# A nanobody against a Lar family restriction alleviation protein

The surface this nanobody covers is a patch of β-strands bearing aromatic and small hydrophobic side chains, bordered by a short helical segment and by loops rich in charged residues. It belongs to a bacterial restriction alleviation protein of the Lar family.

Target sequence: MKRELLWYKICPFCNQGRLFIFKNLDANKLYLHCEECERGYYDPSQISVENSFLTLQEDFEAVAATSADIKEYGWGELEINA

Starting nanobody: DVQLVESGGGLVQPGGSLRLSCVASGFTSDYKTMGWVRQAPGKGLEWVSEIFLRKPTFYADSVKGRFAISRDNAKNTLYLQMNRLKPEDTAVYYCARGESVDDDYDYAGQGTQVTVSS

Structure prediction before any mutation:
């Protein structure tokens, strides 16, 4: 049984994984998480090495972003996939 | 093959707590997701909780706020802390894994019985 997971686009850095939209509960921010290279991005308008972080090297709790989170955190203009 | 061994089940009264463990062997570091499913007597499998991409956690509405999933990567162990248990939580609990988001869960362990009864 699959969960509904929201994602933005294919990671332009690795060109392999979907960028899933999660919420960092510690920082109270949405971020993108590549399913293949596992880089994270807090700013969906600037997906680059300079603006990335290594999600597996960071210690924080996260949950999947909901459609309500997309609106609340100001990501509503992005073309979001499910 | 990856082997999943569940433990920590038992008989507990309503309102009680249990902590389930799942020790995995083989290629456990390759899992994108790990989680818990359960099967109550005479029922189908019900998804309970998971950790996706080693970070975000997800819960079925029926357990949200009462159950907490966690993972210890150094020990290749997945945990499920179950609090405020109800008779409806009675089931065999299975540890499950998925290599990718789109894969069905694979559960090959024997499970661990949780019985919540007065």
């Amino acid at each position: 049984m699959k969960r509904e997971l929201l994602w933005y686009k294919i990671c332009p850095f690795c060109n392999q994984g979907r960028l899933f939209i999660f919420k960092n509960l510690d920082a109270n921010k949405l971020y993108l998480h590549c399913e293949e290279c596992e880089r994270g991005y807090y700013d969906p308008s600037q997906i680059s090495v300079e603006n990335s972080f290594l999600t597996l090297q960071e210690d924080f709790e996260a949950v999947a972003a909901t459609s309500a989170d997309i609106k609340e955190y100001g990501w509503g203009e992005l073309e979001i996939n499910a | 093959d990856v082997q999943l061994v569940e433990s920590g089940g038992g008989l507990v009264q309503p309102g009680g707590s249990l902590r389930l463990s799942c020790v995995a062997s083989g290629f456990t570091s390759d899992y994108k997701t790990m989680g818990w499913v359960r099967q109550a007597p005479g029922k189908g499998l019900e998804w309970v909780s998971e950790i996706f991409l080693r970070k975000p956690t997800f819960y079925a509405d029926s357990v949200k706020g009462r159950f907490a999933i966690s993972r210890d990567n150094a020990k290749n162990t997945l945990y499920l802390q179950m609090n405020r248990l109800k008779p409806e939580d009675t089931a065999v609990y299975y540890c499950a894994r998925g290599e990718s988001v789109d894969d069905d869960y694979d559960y090959a362990g024997q499970g661990t019985q949780v019985t919540v009864s007065s």

On the target, the strands carry F20, F22, H33 and A62 to A64. Around them lie the acidic E35, E36 and E38, the basic R3 and R18, and the hydrophobic L5 and L56. Numbering is sequential along each chain and follows no antibody scheme.

All structures and effects on binding here are computed, so they are plausible estimates rather than measurements. Each variant is compared with the parent sequence, meaning the best design so far.

## 1. K32E+L53D+P56L

K32E+L53D+P56L ranks lower than the starting nanobody. Neither sequence can be placed reliably on the target, so contacts cannot explain the difference or single out one change.

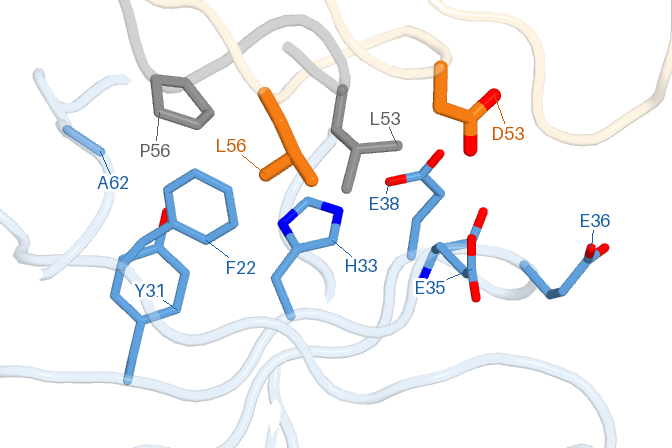
L53D and P56L near target F22, H33 and E35, with old side chains in gray, new ones in orange and target residues in blue. In every panel, a dashed line is a polar contact in that particular model; only those that persist from model to model count as bonds in the text.

## 2. P56A

P56A is predicted to be beneficial and enters the parent sequence. The complex now has a well-defined arrangement, with A56, in the binder's CDR2 loop, resting against target F22 and V63. A methyl group probably suits this hydrophobic spot, and removing proline may also free the backbone.

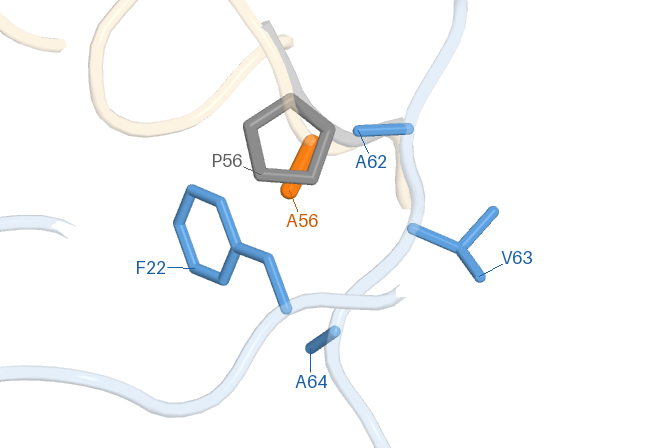
P56A beside target F22, A62, V63 and A64.

## 3. F52N

With F52N, predicted affinity is far lower. The parent's F52 lies against target L5, F20 and F22, whereas the variant has no dependable binding mode. A small polar amide is presumably a poor cover for this greasy patch.

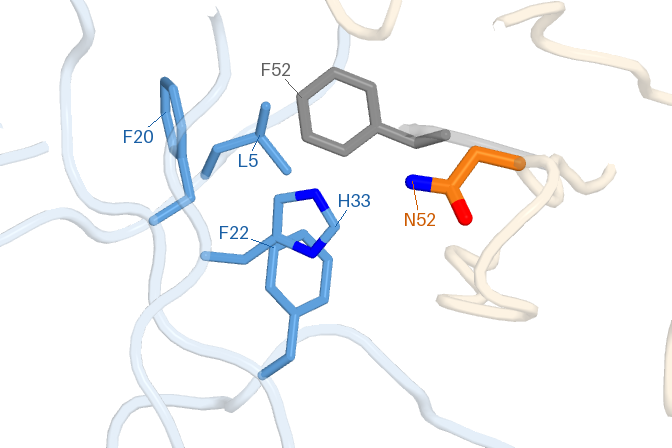
F52N with target L5, F20, F22 and H33.

## 4. F52P+A56G+F58L

F52P+A56G+F58L is predicted to be neutral and is not kept. P52 still meets target L5 and F22, L58 retains target R3, L5 and A64, and G56 only grazes the surface.

Binder T57 gains a backbone hydrogen bond with target A64, and binder V101 reaches target L5. These gains may offset the loss of binder R54's salt bridge and binder K55's contacts with the target's rings.

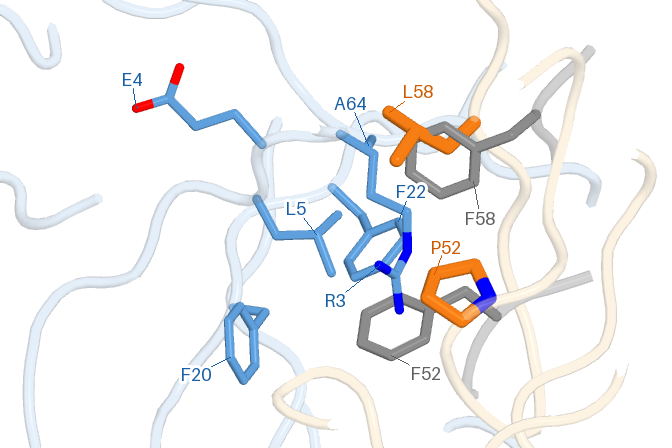
F58L and F52P with target R3, L5, F20, F22 and A64.

## 5. Y31F+R54G+F58L

Y31F+R54G+F58L ranks about level with the parent sequence, which stays. Binder position 31 has no lasting contact either way. G54 gives up target E38 and L56, and L58 merely brushes target R3. Compensation may come from the binder's CDR3 loop, where V101 meets target L5 and the D103 backbone hydrogen-bonds to target R3.

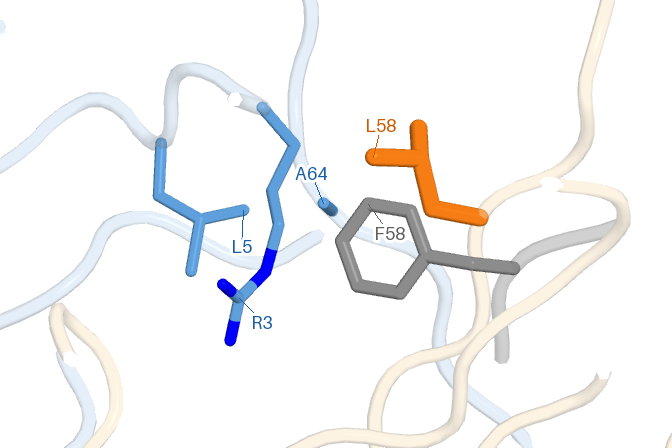
F58L beside target R3, L5 and A64.

## 6. R54F

R54F is predicted to be deleterious. The arginine forms a salt bridge with target E38 and leans on target L56; with phenylalanine, the nanobody's placement becomes uncertain. A ring could supply nonpolar contact, but it cannot replace the charge pairing.

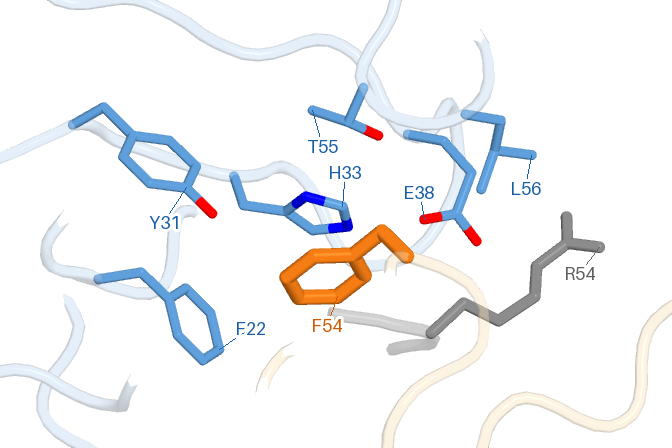
R54F near target H33, E38, T55 and L56.

## 7. Y31I

Predicted affinity is far higher with Y31I, which joins P56A in the parent sequence. Neither side chain at this CDR1 position holds a steady contact with the target, but the neighboring binder K32 gains a hydrogen bond to the backbone of target E36. Isoleucine may act through loop shape, although the contacts hardly explain so large an effect.

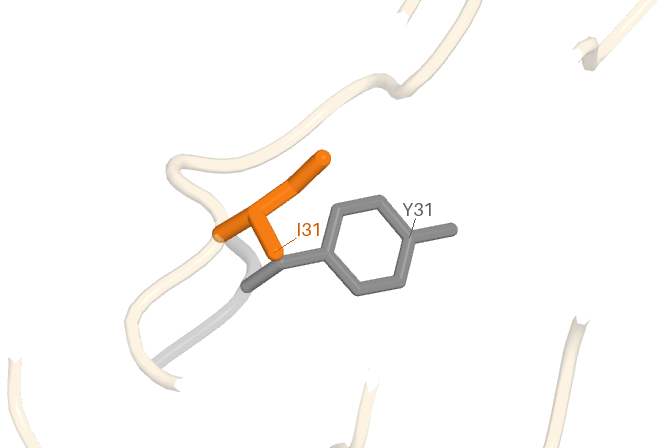
Y31I on the binder, with no target residue near enough to be drawn.

## 8. F52V

F52V ranks lower than the updated parent. Phenylalanine sits against target L5 and F22, while valine only skims target R3 and F22. The hydrogen bonds from binder K32 to target E36 and from the binder L53 backbone to target H33 also go, suggesting that the ring helps seat the nearby loops in this background.

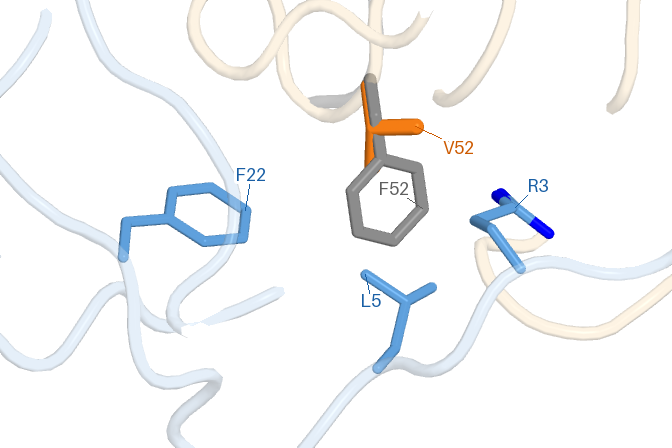
F52V with target R3, L5 and F22.

## 9. R54G

On its own, R54G lowers predicted affinity. The salt bridge to target E38 disappears, as does binder K32's hydrogen bond to target E36. Binder K55 and N73 take over the contact with target L56, apparently without making up the loss. Variant 5 tolerates this glycine, but with other changes and a different parent.

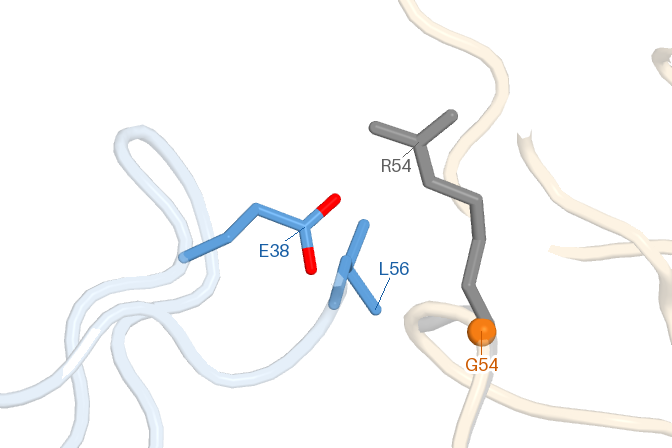
R54G beside target E38 and L56.

## 10. D104E

D104E is predicted to be neutral, and the parent keeps aspartate. D104 has only a glancing contact with target M1 and E104 has no stable one, as expected of a peripheral position. Binder E50 gains contact with target R3, to no evident advantage.

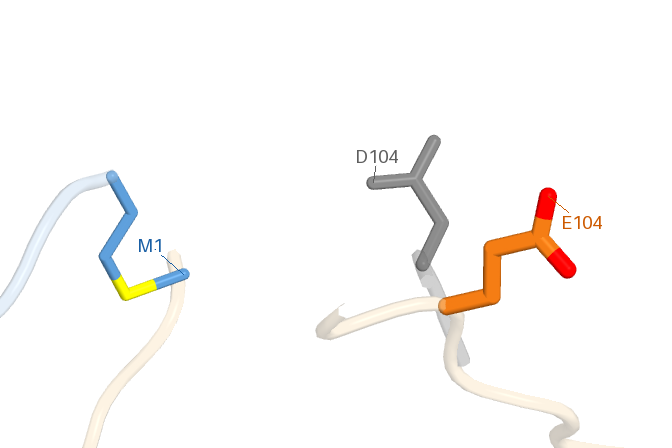
D104E near target M1.

## 11. L53Y

L53Y ranks far lower. The leucine nestles among target F22, H33 and E35 while its backbone hydrogen-bonds to that histidine. Tyrosine yields no convincing complex, probably because its long, rigid side chain cannot fit where the backbone approaches so closely.

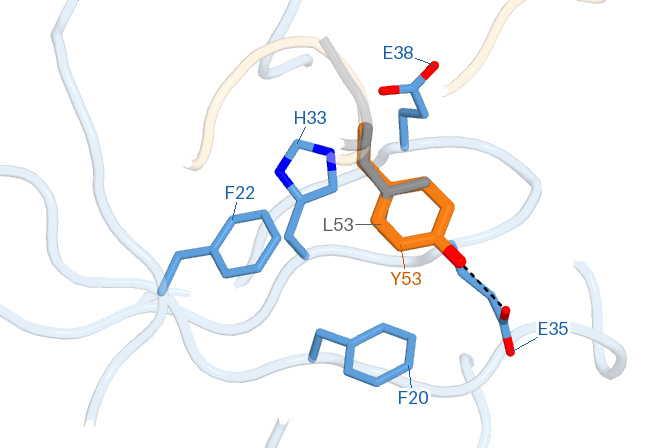
L53Y among target F20, F22, H33 and E35.

## 12. F58W

Predicted affinity falls with F58W. Phenylalanine spans target R3, L5 and A64, but tryptophan keeps only R3. Binder F52 and K55 also leave target F22, and binder L53 loses its hydrogen bond to target H33, as though the larger ring displaces CDR2.

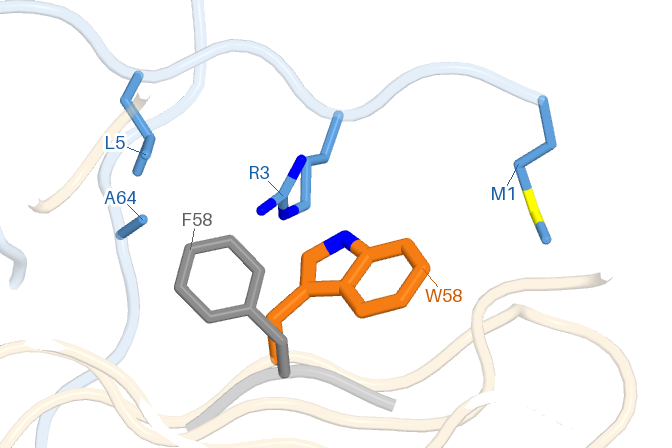
F58W with target M1, R3, L5 and A64.

## 13. A56F

A56F is predicted to be strongly deleterious. Alanine fits against target F22 and V63, whereas phenylalanine leaves the binding mode unresolved. Since variant 4 tolerates glycine here, limited space is the likeliest explanation.

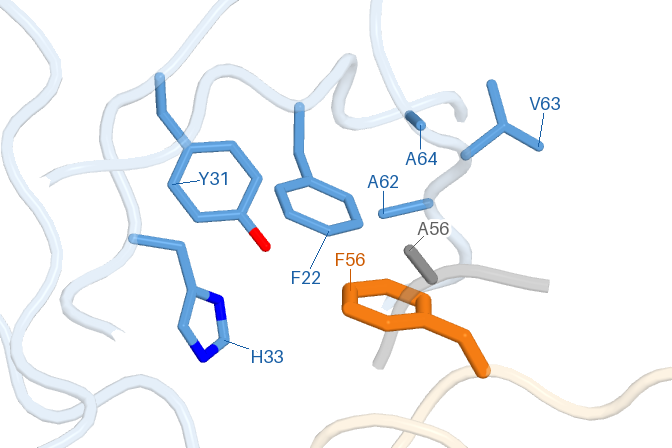
A56F near target F22, A62, V63 and A64.

## 14. F52Y

For F52Y, predicted affinity is much lower. Tyrosine keeps target L5 and hydrogen-bonds to target R3, but loses target F22. Binder K32 and L53 lose their hydrogen bonds too. Satisfying the hydroxyl may pull the ring off the hydrophobic patch, so that the new bond costs more than it returns.

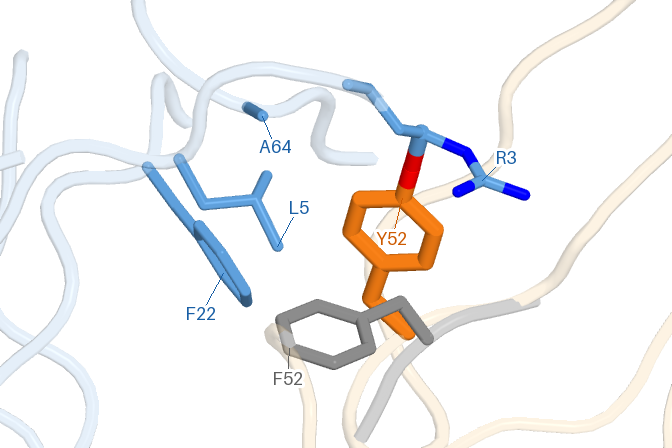
F52Y beside target R3, L5 and F22.

## 15. K55M

K55M ranks far below the parent sequence. Lysine lays its chain along target F22, H33, T55 and F60, and hydrogen-bonds to the backbone of target T55 and E58. Methionine has similar reach but no amine to donate those bonds, which may be why this variant cannot be placed with confidence.

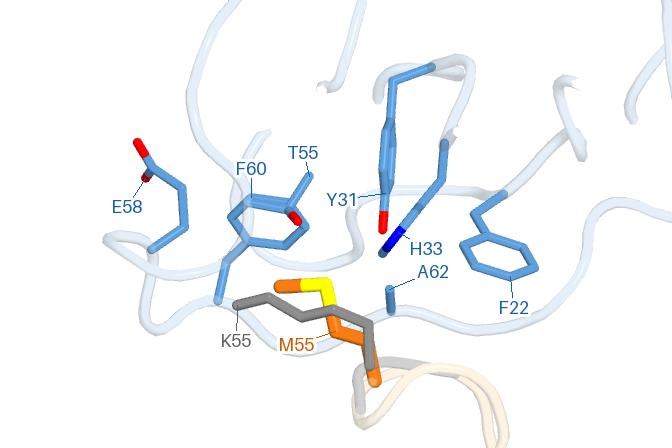
K55M among target F22, H33, T55, E58 and F60.

## 16. T33I+M34E+F52V

T33I+M34E+F52V ranks higher, and all three changes pass into the parent sequence. I33 rests on target R3, where threonine has no steady contact. Position 34 stays off the interface, and V52 touches the target only lightly. Binder E50 and V101 also engage target R3, and V101 covers target L5, while binder K32 loses its bond to the target E36 backbone and binder F58 leaves target R3.

Because F52V alone ranks lower, one or both companions presumably compensate, perhaps by letting CDR3 share the hydrophobic patch. Their contributions cannot be separated.

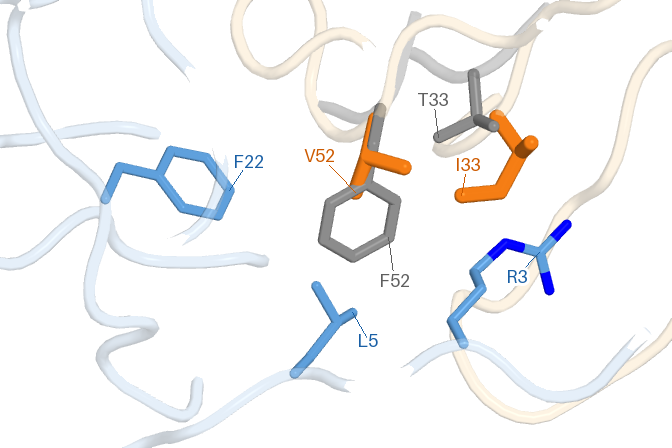
F52V and T33I with target R3, L5 and F22.

## 17. S100T+D102T+D103E

Together, S100T+D102T+D103E are predicted to be deleterious. T102 trades the aspartate's salt bridge with target R18 for a hydrogen bond and contact with target F20. E103 loses the backbone hydrogen bond to target R3, T100 loses a faint contact there, and binder K55 no longer bonds to the target F60 backbone. Looser pairing with the arginines is a plausible cause, though no change is isolated.

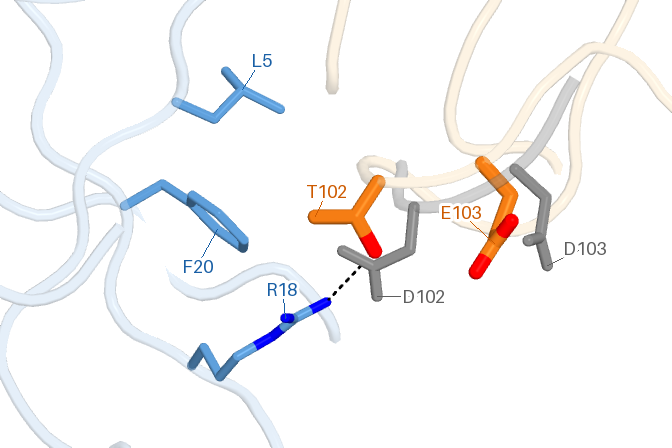
D102T and D103E near target L5, R18 and F20.

## 18. E50P

E50P gives lower predicted affinity. Glutamate lies against target R3 and forms a salt bridge with it, while proline contacts target M1 instead. Binder F58 replaces I33 against target R3, binder L53 loses its bond to target H33, and binder D30 approaches the like-charged target E38. Both the missing charge and a distorted strand could contribute.

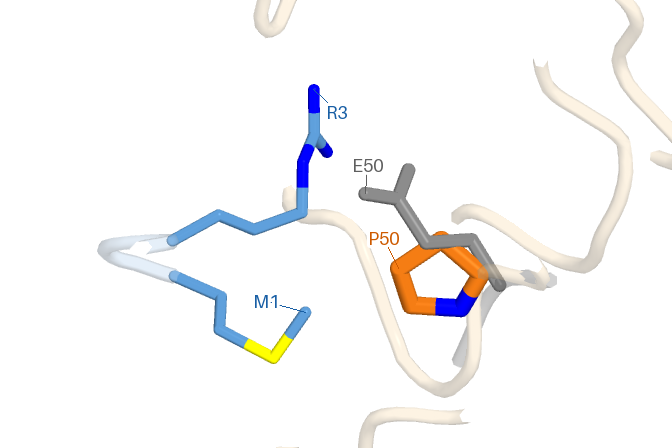
E50P beside target M1 and R3.

## The best design and what this target wants

Variant 16 is the best overall. It carries Y31I+T33I+M34E+F52V+P56A, ranks far higher than the start and has a confidently predicted interface.

Final nanobody: DVQLVESGGGLVQPGGSLRLSCVASGFTSDIKIEGWVRQAPGKGLEWVSEIVLRKATFYADSVKGRFAISRDNAKNTLYLQMNRLKPEDTAVYYCARGESVDDDYDYAGQGTQVTVSS

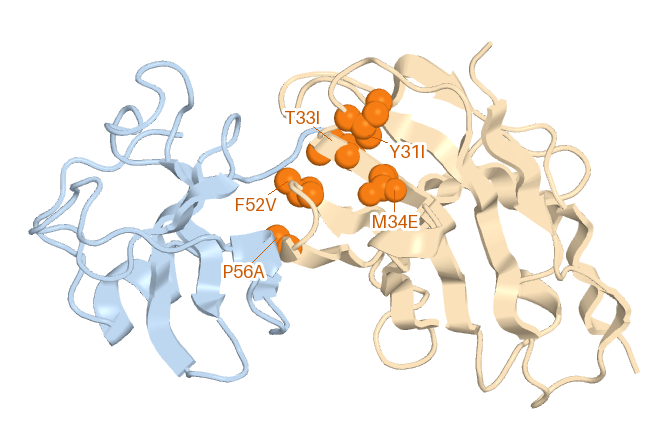
The final complex, with the target in pale blue, the binder in pale orange and side chains that differ from the start as orange spheres.

The predictions favor a CDR2 fitted closely around target F22 and H33. On the binder, that means leucine at 53, lysine at 55 to reach the target backbone, and a small residue at 56. Binder T57 pairs backbone to backbone with target A62. Phenylalanine at 58 covers target L5 and A64, with leucine tolerated in combinations. Binder position 52 prefers a nonpolar side chain: phenylalanine, or valine when accompanied by I33 and E34. Isoleucine is favored at binder position 31, apparently indirectly.

Around this core, the predictions favor complementary charges: binder R54 with target E38, binder K32 with target E36, binder E50 with target R3, and binder D102 with target R18. Binder I33, V101 and D103 also gather around target R3. The changes to avoid in the binder are bulkier aromatics at 53, 56 and 58, polar groups at 52, and removal of the charges at 50, 54 and 55.